Student: The target is an OmpA family protein from an unclassified Shewanella.

Target sequence: MRIFSVLLAFVAMSANASCLNGEHLGEVEFSINSSYFSGQGQQLLNQVNSPTASKASADGYLLLQFSAGLDTSDEKLKDYNKWLAQRRIERIKHYLTTQAFNAPIISRILTVENTQVRSVQLYWCPALAPDISLAE

Starting minibinder: GNLDEEEIDIDWGGKKFSVSGVENVSASKDSITLEFDDGDKLKLYYDDDEIYAESKDPKNKEIAEAILEILQ

The predicted pose of the binder on its target:
Amino acid sequence: MRIFSVLLAFVAMSANASCLNGEHLGEVEFSINSSYFSGQGQQLLNQVNSPTASKASADGYLLLQFSAGLDTSDEKLKDYNKWLAQRRIERIKHYLTTQAFNAPIISRILTVENTQVRSVQLYWCPALAPDISLAE
Amino acid sequence: GNLDEEEIDIDWGGKKFSVSGVENVSASKDSITLEFDDGDKLKLYYDDDEIYAESKDPKNKEIAEAILEILQ
């Protein structure tokens, strides 16, 4: 009965805002030690909420994911990296708000040992097909 | 971290809150459903500039009330 630890790890791996049928929309890149993004990031965010490709008319949610270097023994660096990741995500959410984006935005920070890529990944997670339980 | 430390942040209609222990999030018309790691579900609606929660499971009623208090 000591081998069922694999089941616990499997459940943890399937946890949270994993977007099974999600569409990868792209990424917003940041320079080292910056929480501001460039016009390239703005262009992506404008496309997310464009009138012809607007996700606001479809049921679903926007997922934002950022991998941060939080797996470190340097507690001050860990705190700084988490704070910076939060600010990067918040600036993206703020920009979308100014563009009248009204779908739910779900965000999370993934823990990694070291990050060589400083970008927030964007996914559109559409509504699932009608559930048979809803027909009951 | 805690054992349920994988938090997600939800921003909807200018309202913000965080939830731990969420295994999956699905969407339907005007709602999202949070599925927790114990299989419980909580459905969140956005209507008329408010978020409200609905659950048929007594355990999720406490979670729904806690979320609604945060949003007040």
């Amino acid at each position: 009965m000591r081998i069922f630890s694999v089941l616990l790890a499997f459940v943890a791996m399937s946890a949270n805002a994993s977007c099974l049928n999600g569409e990868h929309l792209g990424e917003v890149e940041f320079s080292i030690n910056s929480s501001y993004f460039s016009g390239q990031g703005q262009q992506l965010l404008n496309q997310v909420n464009s009138p012809t490709a607007s996700k606001a008319s479809a049921d679903g949610y926007l997922l934002l994911q950022f991998s941060a270097g939080l797996d470190t023994s340097d507690e001050k660096l860990k705190d700084y990296n988490k704070w910076l990741a939060q600010r990067r995500i918040e600036r993206i959410k703020h920009y979308l708000t100014t563009q009248a984006f009204n779908a739910p935005i779900i965000s999370r920070i993934l823990t990694v040992e070291n990050t060589q890529v400083r970008s927030v990944q964007l996914y559109w997670c559409p509504a699932l097909a009608p559930d048979i339980s809803l027909a009951e | 971290g805690n054992l349920d430390e994988e938090e997600i942040d939800i921003d909807w209609g200018g309202k913000k809150f965080s939830v731990s222990g969420v295994e999956n999030v699905s969407a339907s018309k005007d709602s999202i459903t949070l599925e927790f790691d114990d299989g419980d579900k909580l459905k969140l609606y956005y209507d008329d500039d408010e978020i409200y929660a609905e659950s048929k499971d007594p355990k999720n009623k406490e979670i729904a009330e806690a979320i609604l208090e945060i949003l007040q």

The structures and the effect of every change are computed predictions, not measurements.

True or false: changing the binder's Asp9 to Asn, Asp11 to Glu and Glu23 to Thr loosens predicted binding.

Tutor: True, so the starting design remains our reference. Positions 9 and 11, on the binder's first strand, keep their backbone hydrogen bonds to target Ser107 and Ile105, and the longer Glu11 still forms a salt bridge with target Lys93. Position 23 only grazes the target. The binder shifts, but these contacts don't explain the decline.

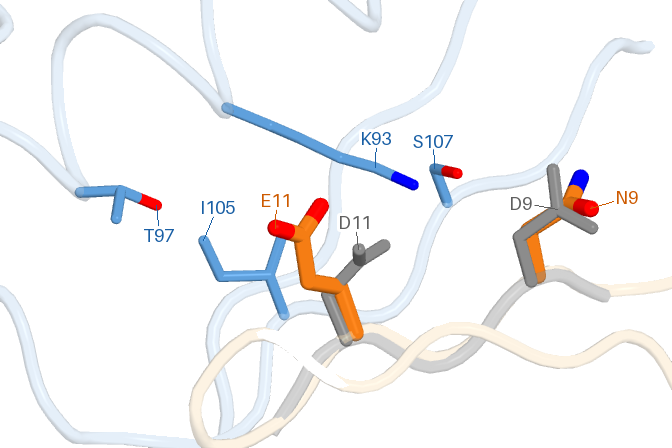
Asp11 to Glu and Asp9 to Asn, with old side chains gray, new ones orange, and target Lys93, Thr97, Ile105 and Ser107 blue. These views use one predicted model apiece and draw its polar contacts as dashes; a bond that most other predictions lack is treated as absent in the text.

Student: How should Glu6 to Ala, Glu7 to Asp and Lys29 to Arg affect complex formation?

Tutor: It is predicted to be disfavored. Alanine cannot make the first-strand salt bridge from Glu6 to target Arg108, and position 7 only brushes that arginine either way. The binder shifts and its loop residue Arg29 meets target Asp59, apparently without making up the loss.

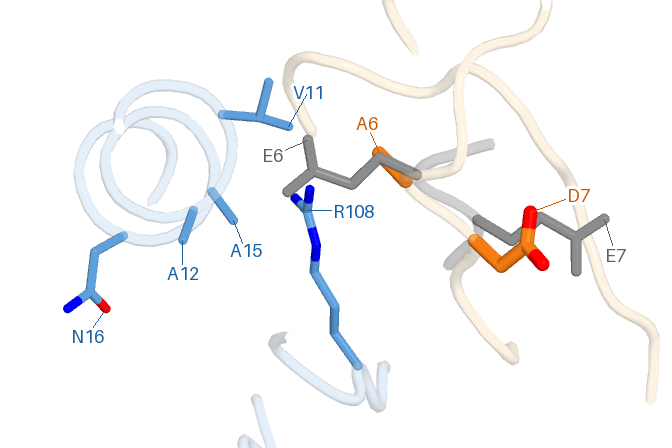
Glu6 to Ala and Glu7 to Asp, with target residues including Asn16 and Arg108.

Student: Would Asp9 to Lys, Asp11 to Thr and Lys16 to Asn leave binding unaffected?

Tutor: No, predicted binding drops. The backbone pairing survives, but Thr11 offers target Lys93 a hydrogen bond in place of a salt bridge, and position 16, on the second strand, loses its bridge to target Glu90. Poorer charge matching is a likely cause.

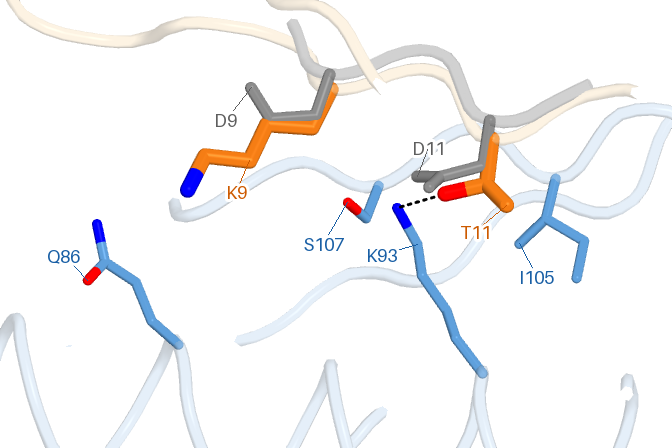
Asp11 to Thr and Asp9 to Lys, with target Gln86, Lys93, Ile105 and Ser107.

Student: Does the mutant with Glu6 to Gln, Ala27 to Leu and Ser28 to Lys show enhanced affinity?

Tutor: No, predicted affinity is greatly diminished, and the binder cannot be placed reliably. In the reference, Ala27 on the third strand nestles against target Gly60, Tyr61 and Ala127, where leucine may be too bulky. Gln6 also lacks the charge that pairs with target Arg108, so the blame is uncertain.

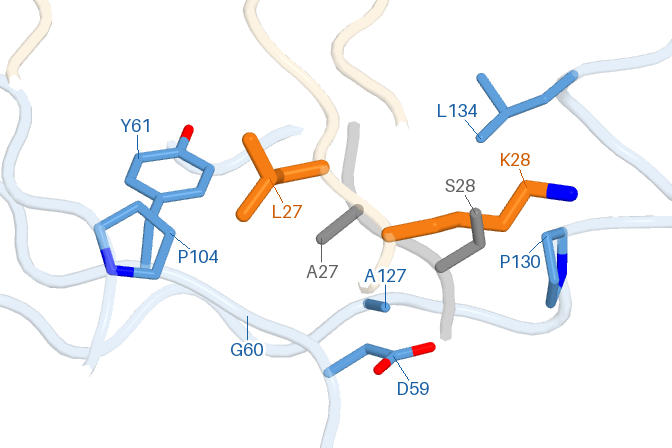
Ala27 to Leu and Ser28 to Lys, with target residues including Asp59, Gly60, Tyr61 and Ala127.

Student: What follows from Ser26 to Pro, Ala27 to Ser and Lys29 to Arg?

Tutor: Decline, and a large one in predicted binding, with no trustworthy bound arrangement. The reference's Ser26 rests on target Leu128, and Ala27 pairs with that leucine's backbone. Proline might distort this binder strand, while serine adds polarity beside target Tyr61.

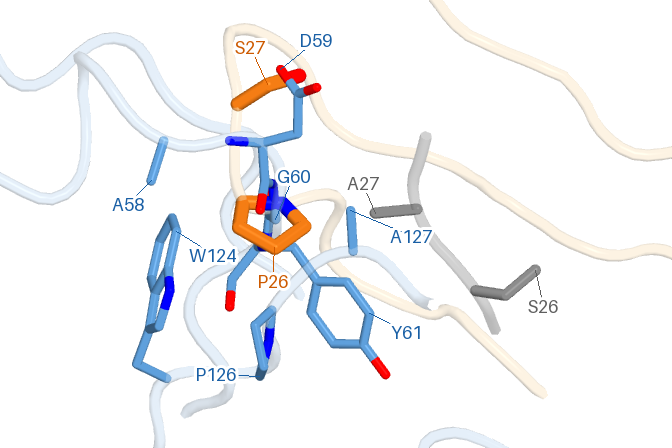
Ala27 to Ser and Ser26 to Pro, overlaid on the reference pose, with target residues including Gly60, Tyr61 and Ala127.

Student: True or false: the mutant with Asp9 to Glu, Val25 to Lys and Ser28 to Lys binds less tightly.

Tutor: True, as modelled, and it sits differently. Glu9 gains a salt bridge to target Lys93, but third-strand position 25 loses its hold on target Tyr61 and Ile106, and Lys28 finds no lasting partner. A charged lysine probably suits that hydrophobic patch less well than valine.

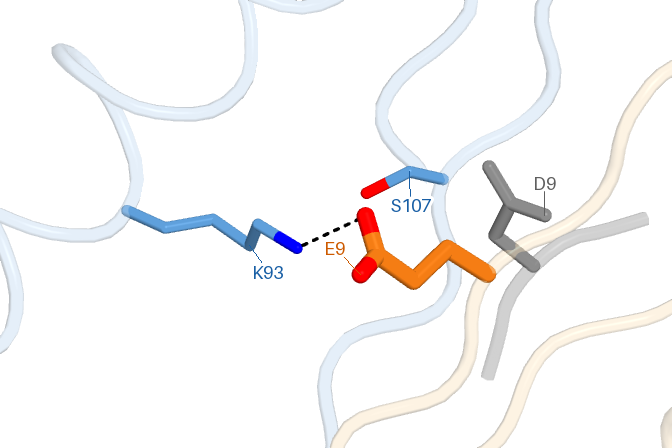
Asp9 to Glu, with target Lys93 and Ser107.

Student: What do Ser26 to Asn and Asp30 to Lys do to complex formation?

Tutor: It is predicted to be strongly disfavored. The binder's loop residue Asp30 lies near target Asp59, so reversing its charge looks attractive on paper. With no dependable structure for this mutant, contacts cannot explain the result.

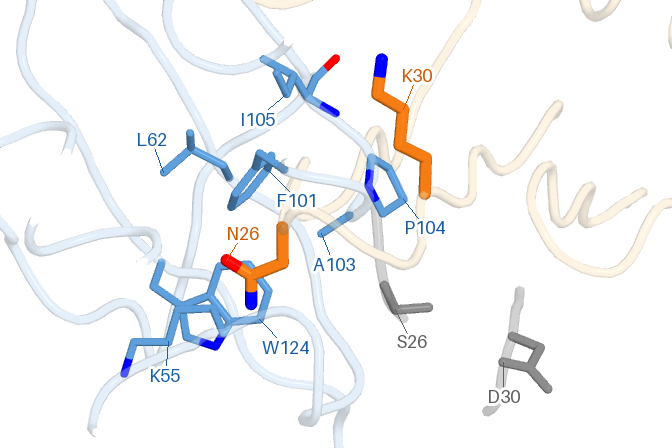
Ser26 to Asn and Asp30 to Lys, overlaid on the reference pose, with target residues including Lys55, Pro104 and Trp124.

Student: Is binding unaffected by Leu3 to Tyr, Asn24 to Ser and Ser26 to Asn?

Tutor: No, predicted binding rises, and this becomes the reference. Tyr3, in a loop, reaches target Lys82, whereas leucine had no stable partner. Asn26 still rests on target Leu128 and adds a hydrogen bond to its backbone, while Ser24 sits clear. As the binder shifts, Ala27 trades target Ala127 and Leu128 for Pro104, and Val25 loses its hydrogen bond to target Tyr61. No single change can take the credit.

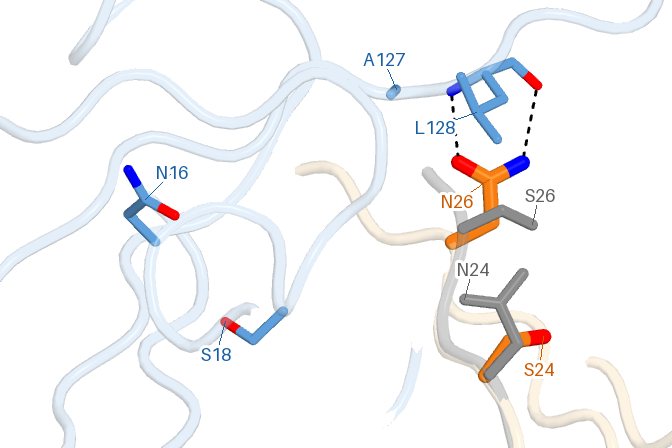
Ser26 to Asn and Asn24 to Ser, with target Asn16, Ser18, Ala127 and Leu128.

Student: Do Asp9 to Asn, Asp11 to Asn and Lys16 to Ile enhance affinity over this reference?

Tutor: No, computed affinity falls sharply. Both asparagines hydrogen-bond to target Lys93, but the salt bridges to target Lys93 and Glu90 are gone. The shifted binder gains a bridge from its Lys41 to target Asp131, which seems insufficient. Again, neutral replacements at 11 and 16 look like poor substitutes.

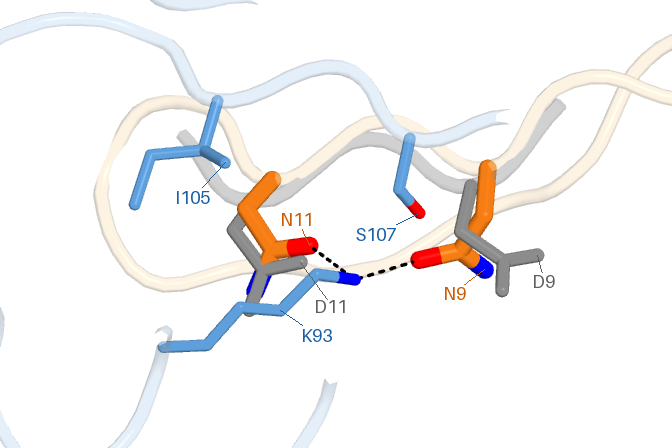
Asp11 to Asn and Asp9 to Asn, with target Lys93, Ile105 and Ser107.

Student: Give me a verdict on the effect of Glu5 to Pro, Val25 to Ile and Lys29 to Arg.

Tutor: None; predicted binding is about the same, and the reference stays. Ile25 covers target Tyr61 and Ile106 as valine does, consistent with a preference for hydrophobic residues there. Arg29 leans on target Asn102, and Pro5 only skims the surface.

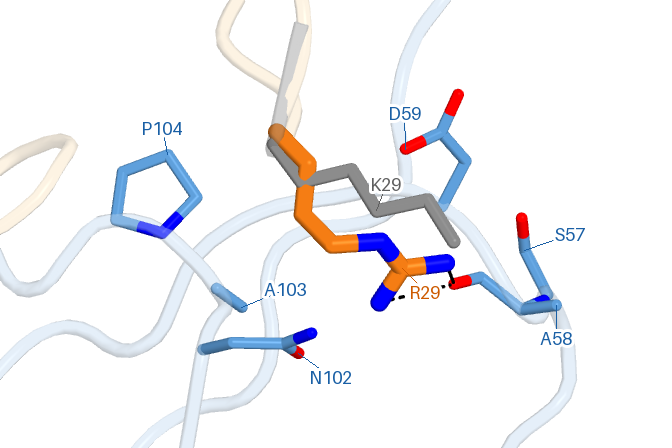
Lys29 to Arg, with target residues including Asp59, Asn102 and Pro104.

Student: True or false: Asp9 to Glu with Ile51 to Val weakens binding.

Tutor: False; predicted binding tightens, making this the reference. Glu9 keeps the backbone bond to target Ser107, and its extra methylene lets it form a salt bridge with target Lys93, despite approaching target Glu90. Position 51 is off the interface, so Glu9 is the likelier contributor, though it isn't isolated. Its companions may have masked it in the earlier Lys25 mutant.

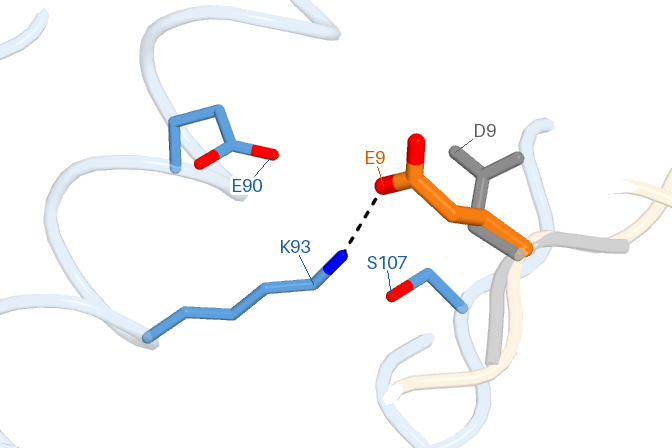
Asp9 to Glu, with target Glu90, Lys93 and Ser107.

Student: Predict how Leu34 to Ile, Asp37 to Val and Asp47 to Glu affect complex formation.

Tutor: It is expected to be essentially unaffected, so none is kept. All three positions lie off the interface. Elsewhere, binder Asp11 gains contact with target Ile105, while Val25 loses contact with target Tyr61.

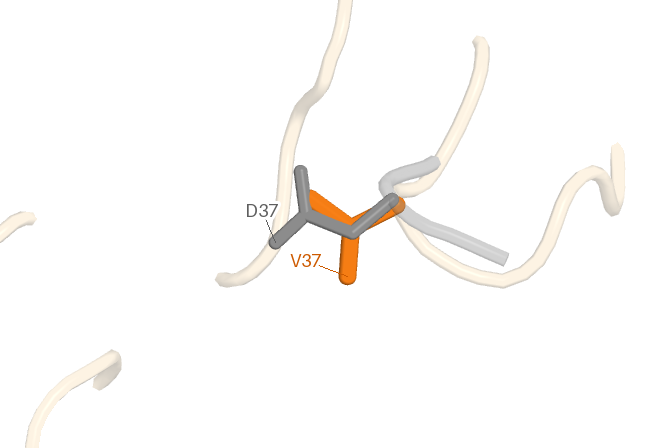
Asp37 to Val, with no target residue near enough to draw.

Student: Would Ala27 to Thr and Lys29 to Leu leave binding as it is?

Tutor: No, modelled binding drops. Thr27 stays against target Tyr61 and adds a hydrogen bond to the backbone of target Gly60, while position 29 moves from target Asn102 to Asp59. But the binder shifts, and its Ser28 loses that aspartate. The branched threonine may fit less comfortably than alanine; new contacts need not mean a better interface.

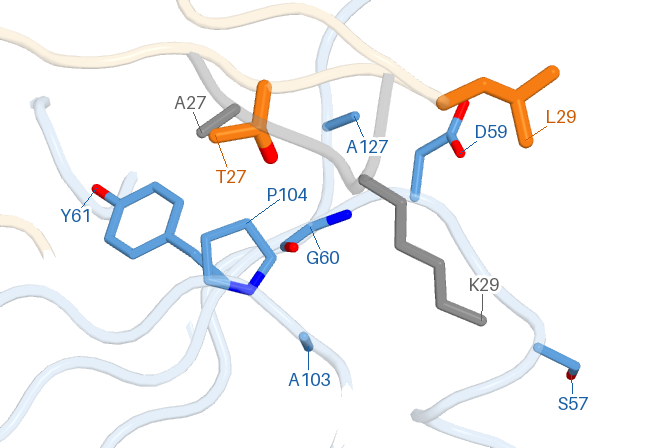
Ala27 to Thr and Lys29 to Leu, with target residues including Asp59, Gly60 and Tyr61.

Student: Is affinity enhanced by Lys29 to His, Lys43 to Asp and Glu54 to Asp?

Tutor: No, it is predicted to be diminished. Lys29 lies against target Asn102, which histidine hardly reaches, and strand positions 43 and 54 lose their light touch on target Leu134. All three side chains are shorter, so lost reach may matter.

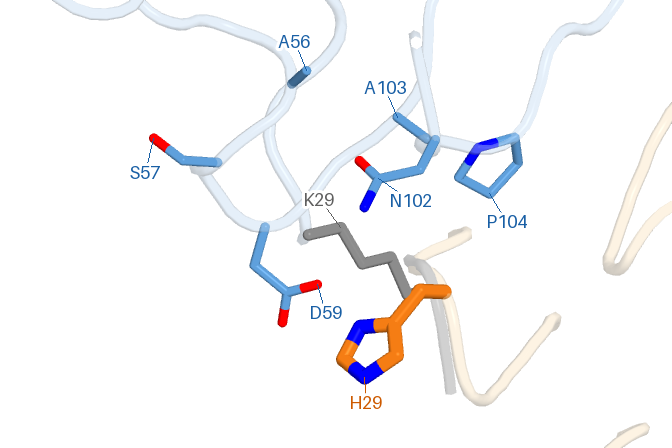
Lys29 to His, with target residues including Asp59, Asn102 and Pro104.

Student: What is the consequence of Glu5 to Asp, Ser20 to Pro and Leu34 to Ile?

Tutor: None, as far as predicted binding goes, so the reference stands. Position 5 swaps a glancing contact with target Arg108 for one with Thr111, and binder positions 20 and 34 remain uninvolved.

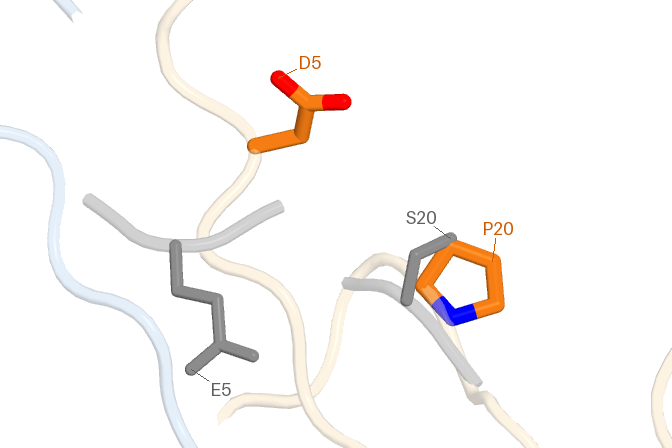
Glu5 to Asp and Ser20 to Pro, with the reference overlaid on the new pose and no target residue near enough to draw.

Student: True or false: the mutant with Asp30 to Lys, Leu34 to Ile and Ser55 to Ala binds less tightly.

Tutor: False; it is predicted to bind more tightly and becomes the reference. The contacts explain little. Positions 30 and 34 have no lasting target partner, and loop position 55 still just brushes target Leu134. Binder Asp11 gains contact with target Ile105, but it also does so in two mutants that bring no benefit. Lys30 appears in an earlier, much poorer mutant, so its effect may depend on context.

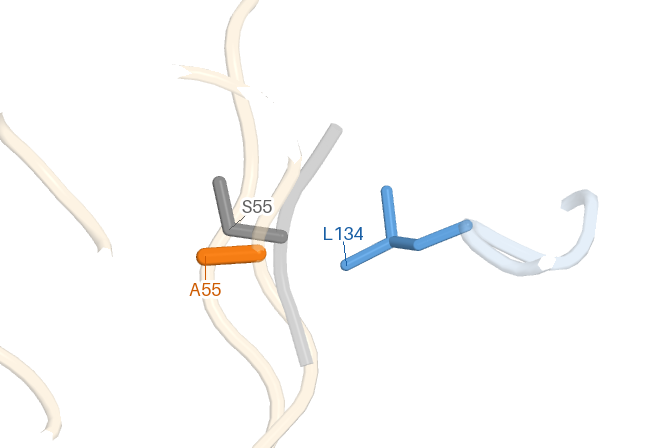
Ser55 to Ala, with target Leu134.

Student: Which design is best overall?

Tutor: That last one, with a confidently modelled interface and far better predicted binding than the start. It carries Leu3 to Tyr, Asp9 to Glu, Asn24 to Ser, Ser26 to Asn, Asp30 to Lys, Leu34 to Ile, Ile51 to Val and Ser55 to Ala.

Final sequence: GNYDEEEIEIDWGGKKFSVSGVESVNASKKSITIEFDDGDKLKLYYDDDEVYAEAKDPKNKEIAEAILEILQ

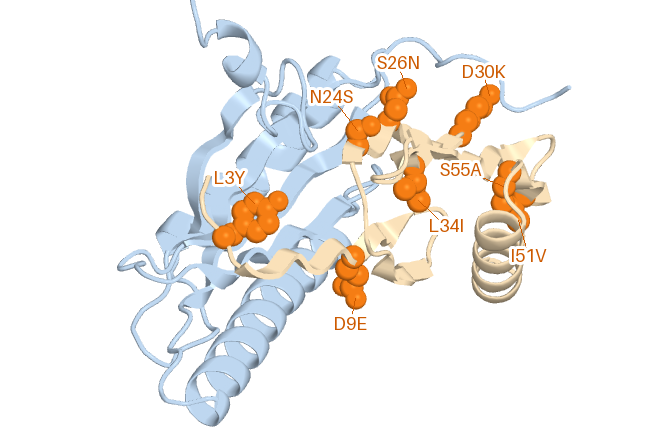
The final complex, with the target pale blue, the binder pale orange and side chains that differ from the start as orange spheres.

Student: So what does this target want from a binder?

Tutor: The predictions favor a first strand whose backbone pairs with target Ile105 and Ser107, surrounded by complementary charges: Glu6 for target Arg108, Glu9 and Asp11 for target Lys93, and Lys16 for target Glu90. Binder Ile8 and Trp12, never varied, supply hydrophobic contact with target Ile106 and Pro104.

On the third strand, they favor valine or isoleucine at 25 against target Ile106, asparagine at 26 for the backbone of target Leu128, and a small alanine at 27 beside target Tyr61. A long lysine or arginine at 29 reaches target Asn102.

They argue against neutralizing binder positions 6, 11 and 16, or placing a charge at 25, proline at 26 or anything larger than alanine at 27. Since every mutant combines changes, each of these preferences remains an inference.